How does a small protein grip a surface where oily rings lie among charged and polar groups? That is the problem posed by this DinB-like domain-containing protein from Bacillales, whose site mixes tryptophans, phenylalanines and tyrosines with histidines and acidic residues. All structures here are computed, and every verdict on binding comes from a prediction rather than a measurement.

The target sequence: MSEKEQLLSEYGEWIDRVKELADRDETLWSTPLAEGKWTVREVVCHIFRWDEYFFAEAIEKIARGEAPTSEHLNYDEFNENARDYAKASTTEDLVRQTIAAREQLIEAIRSMPEDVYDGDYTDKDGHPFKVAQFIKDFIWHDKHHLRQLELIG

The starting minibinder, 63 residues long: METLFEQAERFASNGELAVIPFLDVADDYRIDNPGDEEAMADYRRAMAYLKEKFPALFGDRFQ

In silico complex, binder last:
């Protein structure tokens, strides 16, 4: 299995965990991951909303041969909007949307020609951007929250 | 043993998009270490560094 396929397999583990969460009751979905932290619902929605953002601002653009962008983005404001979205969403809709967003990212990356996937890109600050490093960083982030989820049961 | 500040430097070198997943984990690091002055100093140093490099991302946070 290529390094790319191995990374995409790891990146897809979030989908499997969301499918398992879909069978859990609303008491779990309303449970904070730990004292002072977001609830399960809020974390799932947080990851979904960032997956949508990253698809639009990075992966889709790179697939078209464009540089990644970032709009003027306030981190706290974006996350608060995701928490508001979570309050307005059913668990069923949130599960469906979360899975679809991650599947979209995975399929877009899998479909990249290898020269596009391996390409050197520069963000607006002049730093290199690499698709493989991006996937690794978000797998690392997923695993952080998955450890928290395992602790609550 | 990489400090939180050293992690912040590493993620910042990959640009603003890479800093986003780091900020969640950093926030949890702060919450998970209540009353730990060394951890809090590390956290504040990391956040001050990132705010200087990516001010729009932080808005009014850490003024």
């Amino acid at each position: 299995m290529s390094e790319k396929e191995q990374l995409l397999s790891e990146y897809g583990e979030w989908i499997d965990r969301v499918k398992e969460l879909a069978d859990r009751d609303e008491t779990l979905w309303s449970t904070p991951l730990a004292e002072g932290k977001w609830t399960v619902r809020e974390v799932v929605c947080h990851i979904f909303r960032w997956d949508e953002y990253f698809f639009a601002e990075a992966i889709e653009k790179i697939a078209r041969g464009e540089a990644p962008t970032s709009e003027h983005l306030n981190y706290d404001e974006f996350n608060e909007n995701a928490r508001d979205y979570a309050k307005a969403s059913t668990t069923e809709d949130l599960v469906r949307q979360t899975i679809a967003a991650r599947e979209q990212l995975i399929e877009a990356i899998r479909s990249m020609p290898e020269d596009v996937y391996d390409g050197d890109y520069t963000d607006k600050d002049g730093h290199p951007f690499k698709v493989a490093q991006f996937i690794k960083d978000f797998i690392w982030h997923d695993k952080h929250h998955l450890r928290q989820l395992e602790l609550i049961g | 043993m990489e400090t939180l500040f050293e992690q912040a430097e590493r993620f910042a070198s990959n640009g603003e998009l890479a800093v986003i997943p780091f900020l969640d984990v950093a926030d949890d690091y702060r919450i998970d270490n209540p009353g730990d002055e060394e951890a809090m100093a590390d956290y504040r140093r990391a956040m001050a560094y990132l705010k200087e490099k990516f001010p729009a991302l932080f808005g009014d946070r850490f003024q």

Each design makes one mutation in the template, the best binder so far.

## Phe11 to Ile

If Phe11 to Ile were the only difference from the template, would binding stay the same? No, it is predicted to decrease, so Phe11 stays. In the binder's first helix, its ring rests against the target's Asp137 and Trp140. Isoleucine makes no steady contact, which suggests that it lacks the reach.

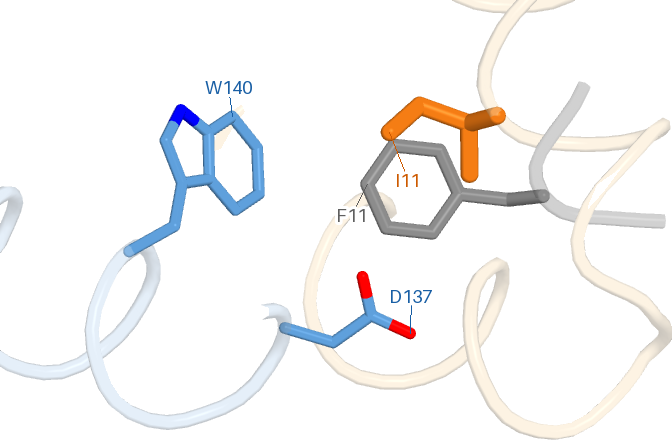
Phe11 to Ile beside the target's Asp137 and Trp140, with the old side chain gray, the new one orange and target residues blue. In every panel, a dashed line is a polar contact in that particular model; only those that persist from model to model count as bonds in the text.

## Ile31 to Leu

Does Ile31 to Leu gain or lose affinity? Neither, by prediction, and the template stands. Both isomers, in the binder's second helix, lean on the target's Lys37, whose hydrocarbon stem apparently accepts either shape.

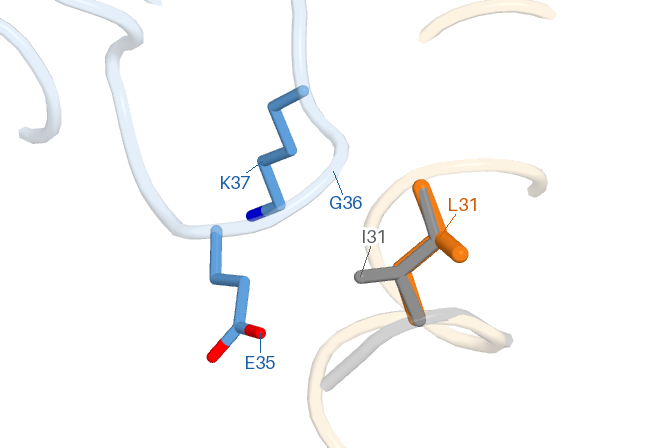
Ile31 to Leu near the target's Glu35, Gly36 and Lys37.

## Leu57 to Phe

Would you keep Leu57 to Phe or drop it? Either would do, since predicted binding hardly shifts; leucine stays. This loop residue trades packing against the target's Tyr75 for packing against Leu73, while its backbone hydrogen bond to the Tyr75 backbone survives.

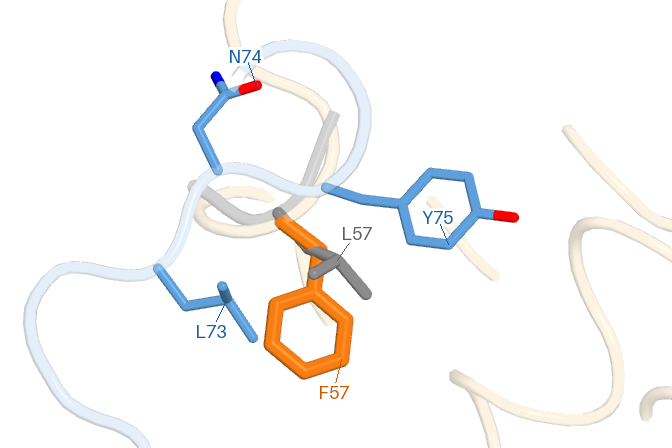
Leu57 to Phe with the target's Leu73, Asn74 and Tyr75.

## Leu57 to Lys

True or false: Leu57 to Lys outperforms the template? False, the two are predicted to tie, and the template is unchanged. Lysine adds contacts with the target's Ser70 and Leu73, though the binder's Asp24 loses its hydrogen bond to Tyr75. Leucine, phenylalanine and lysine all preserve the backbone link from position 57 to Tyr75, which may matter more than the side chain.

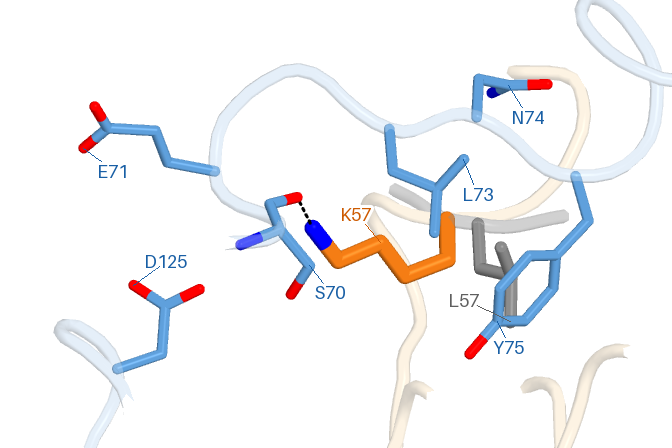
Leu57 to Lys with target residues including Ser70, Leu73 and Tyr75.

## Leu17 to Phe

What does Leu17 to Phe do to target engagement? It probably strengthens it, the model says, and this design becomes the template. Leucine, early in the second helix, touches only the target's Phe54. Phenylalanine also reaches Tyr53, Glu57, Ala58, Pro68 and Phe129, plausibly filling a largely aromatic pocket that leucine leaves partly empty.

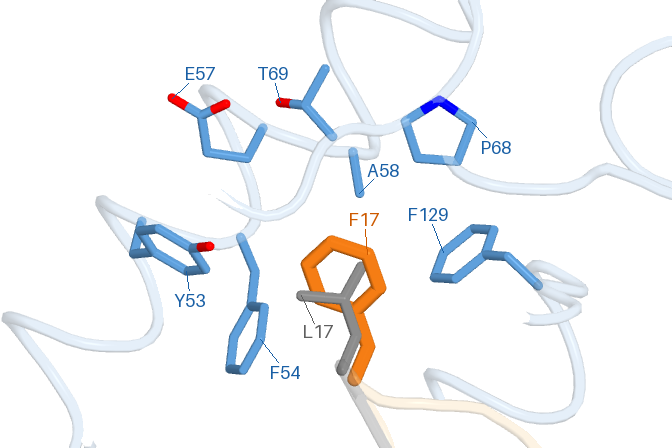
Leu17 to Phe among target residues including Tyr53, Phe54 and Phe129.

## Val25 to Gln

With Val25 to Gln, does binding hold steady? No, it is expected to fall, so valine stays. Both residues lie against the target's Trp140 and His144, and the binder's Asp28 even gains a salt bridge to Lys37. The contacts leave the loss unexplained, though a polar amide may suit these ring faces poorly.

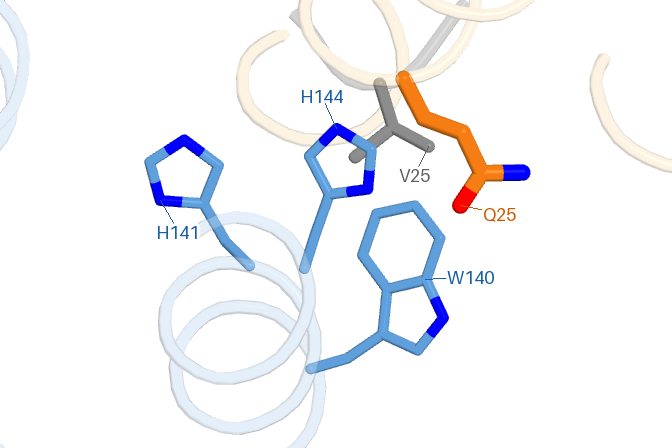
Val25 to Gln beside the target's Trp140, His141 and His144.

## Ile20 to Val

Is affinity gained or lost with Ile20 to Val? The prediction shows neither, and isoleucine remains. Although a carbon shorter, valine meets the same target rings from the second helix: Trp50, Phe54 and Tyr75. Either branched hydrophobe seems adequate.

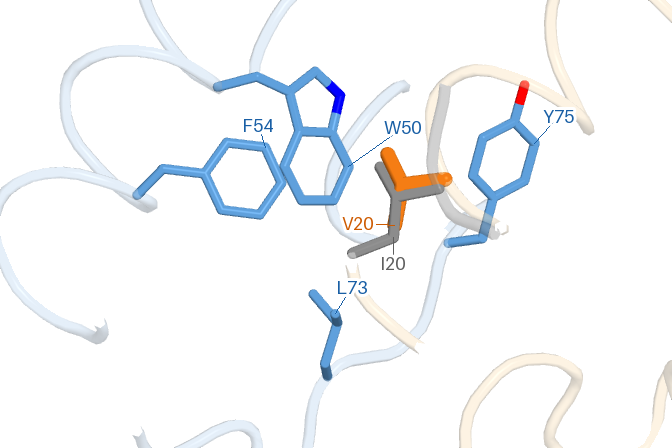
Ile20 to Val with the target's Trp50, Phe54, Leu73 and Tyr75.

## Arg61 to His

Should we keep Arg61 to His? It makes little difference to computed binding, so the template retains arginine. Near the binder's tail, Arg61 forms a salt bridge with the target's Asp76, which histidine only grazes. Perhaps water competes well enough that the ion pair is worth little.

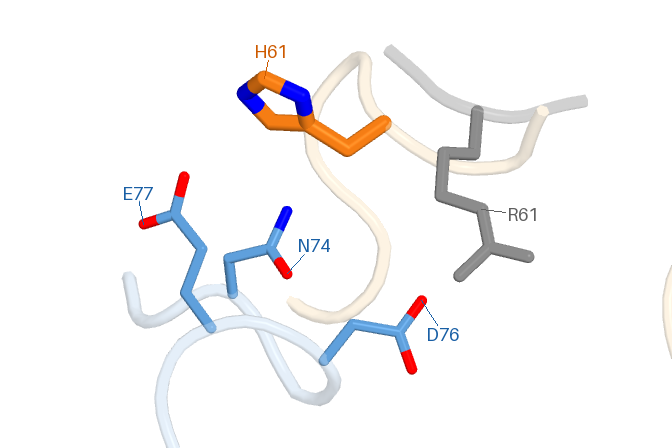
Arg61 to His near the target's Asn74, Asp76 and Glu77.

## Asp24 to Ser

True or false: Asp24 to Ser beats the template? True, it is predicted to bind better, and it is carried forward. From the middle of the second helix, aspartate presses against and hydrogen-bonds to the target's His46 and His141. Serine bonds to His141 and His145 instead, keeping the backbone bond to Tyr75. The gain may come from no longer squeezing a carboxylate, which is costly to strip of water, among the histidines.

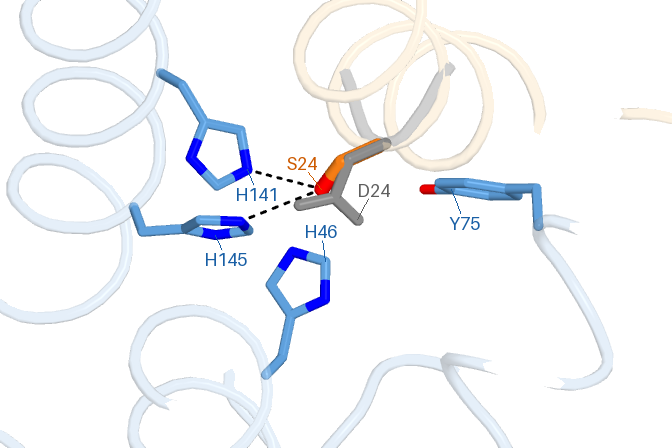
Asp24 to Ser with the target's His46, Tyr75, His141 and His145.

## Val25 to Lys

What follows from Val25 to Lys? Probably weaker engagement, according to the model, so valine stays. Lysine still touches the target's Trp140 and His144, and the contacts offer no explanation. Together with glutamine, it suggests that this spot prefers a compact nonpolar side chain to a long one with a polar tip.

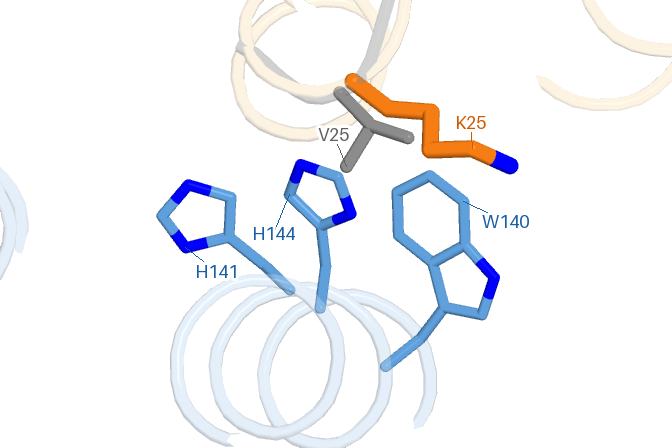
Val25 to Lys beside the target's Trp140, His141 and His144.

## Ser24 to Ala

If only Ser24 to Ala changes, does binding remain the same? Yes, by prediction it does, and serine is retained. Alanine gives up the hydrogen bonds to the target's His141 and His145 while keeping the backbone bond to Tyr75. Serine's advantage over aspartate therefore seems to lie in being small and uncharged, with the hydroxyl contributing little.

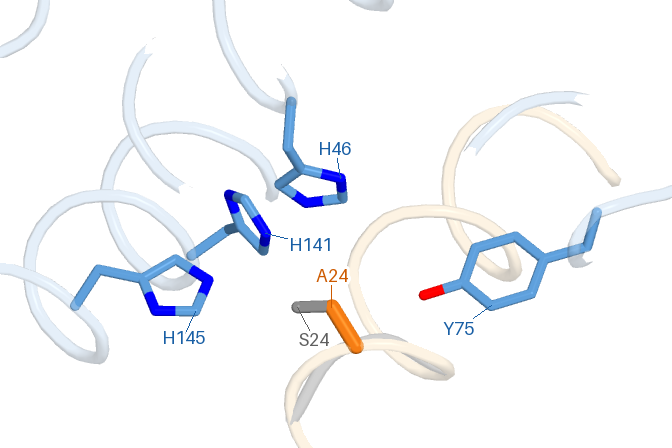
Ser24 to Ala with the target's His46, Tyr75, His141 and His145.

## Asp27 to Glu

Can you tell whether Asp27 to Glu gains or loses affinity? Neither is predicted, so aspartate stays. From the second helix it merely brushes the target's Tyr75, and glutamate finds no steady partner, leaving little at stake.

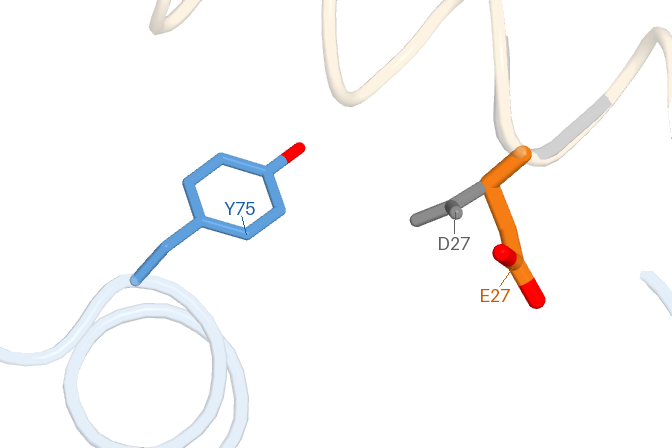
Asp27 to Glu near the target's Tyr75.

## Ser13 to Arg

Ser13 to Arg: keep it or drop it? Either way, modelled binding is about the same, and we stay with serine. Both residues, late in the first helix, only skim the target's Pro128, so the added charge has no evident partner.

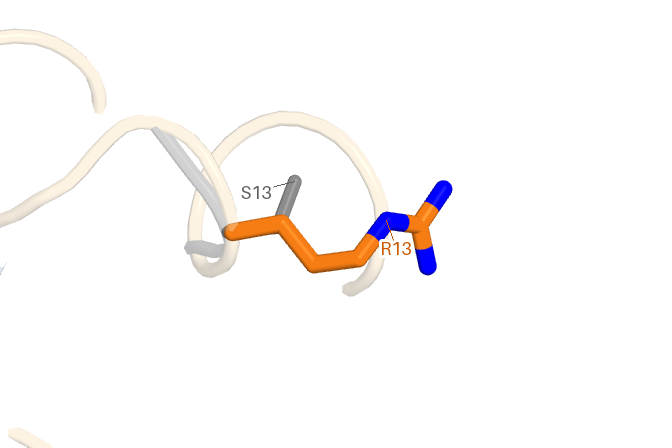
Ser13 to Arg, with no target residue close enough to be drawn.

## Arg61 to His, with Ser24 present

True or false: Arg61 to His outperforms the present template? False, the prediction is a tie, and arginine remains. It packs and pairs with the target's Asp76, whereas histidine holds no lasting contact. The salt bridge again looks dispensable.

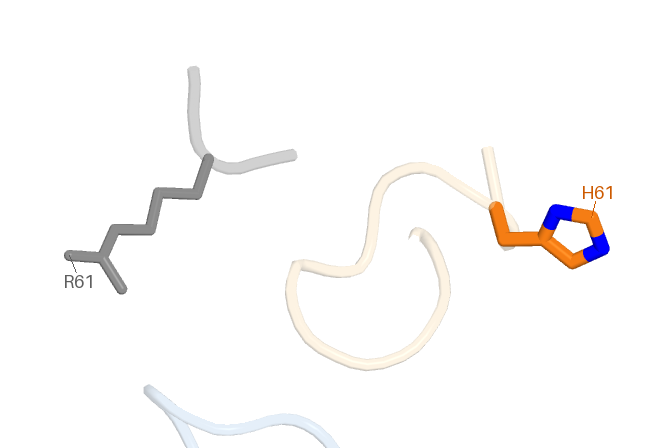
Arg61 to His, with the old binder laid onto the new pose and no target residue near enough to draw.

## Pro21 to Ala

How does Pro21 to Ala affect engagement? It is predicted to strengthen it, making this the template. Proline lies against the target's Phe138 and His141; alanine lies against Asp137 and Phe138, and the binder's Ser24 loses its bond to His145. These contacts do not explain the gain. Alanine restores a backbone NH within the second helix, which may let that helix sit better.

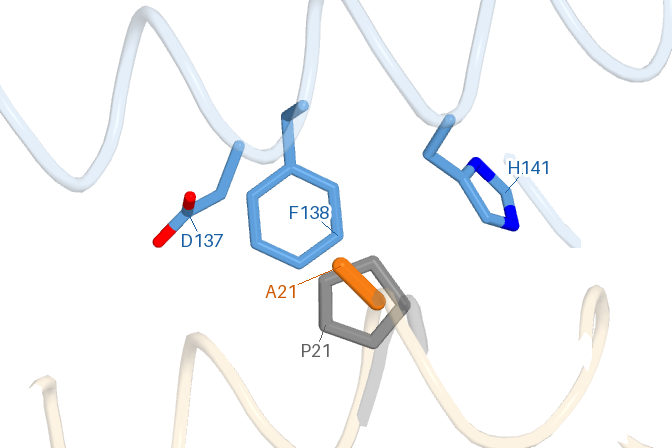
Pro21 to Ala with the target's Asp137, Phe138 and His141.

## Gly15 to Val

Would Gly15 to Val leave binding as it is? No, predicted binding drops sharply, and glycine stays. In the turn between the first two helices, glycine lightly touches the target's His127 and Pro128, while valine presses against Phe129. That extra bulk may crowd the target, or valine may resist a backbone shape that glycine adopts easily.

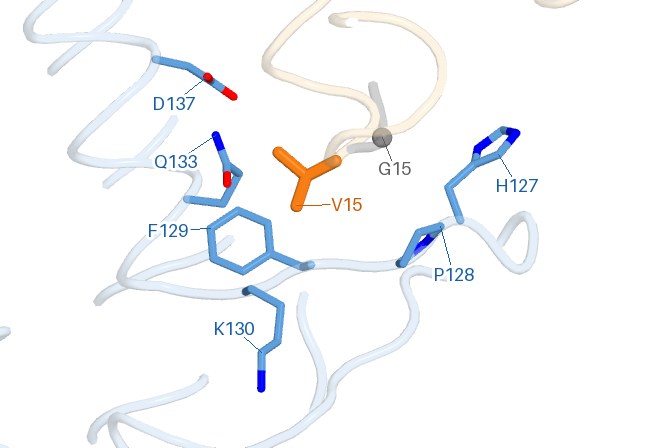
Gly15 to Val with target residues including His127, Pro128 and Phe129.

## What the target asks for

The best design combines Leu17 to Phe, Asp24 to Ser and Pro21 to Ala. It has a confidently modelled interface and is predicted to bind far better than the starting binder.

Its sequence: METLFEQAERFASNGEFAVIAFLSVADDYRIDNPGDEEAMADYRRAMAYLKEKFPALFGDRFQ

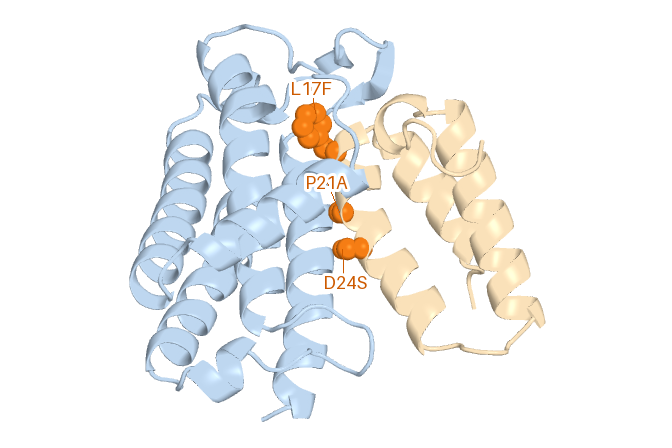
The final complex, with the target pale blue, the binder pale orange and side chains that differ from the start as orange spheres.

The predictions favor an interface carried by the binder's second helix. They call for phenylalanine at 17 against the target's Tyr53, Phe54 and Phe129, isoleucine or valine at 20 against Trp50, and valine at 25 against Trp140 and His144. Between these, small uncharged residues do best: alanine at 21, and serine or alanine at 24 by the histidines. The binder's Asp28 and Asp32 add polar contacts in the model, though their worth is untested.

Outside that helix, the predictions favor phenylalanine at 11 and glycine at 15. Binder positions 13, 27, 31, 57 and 61 tolerate the substitutions tried, with 57 always holding the target's Tyr75 through its backbone. The choices to avoid, by these predictions, are isoleucine at 11, proline at 21, aspartate at 24, long polar side chains at 25 and, above all, valine in the turn at 15.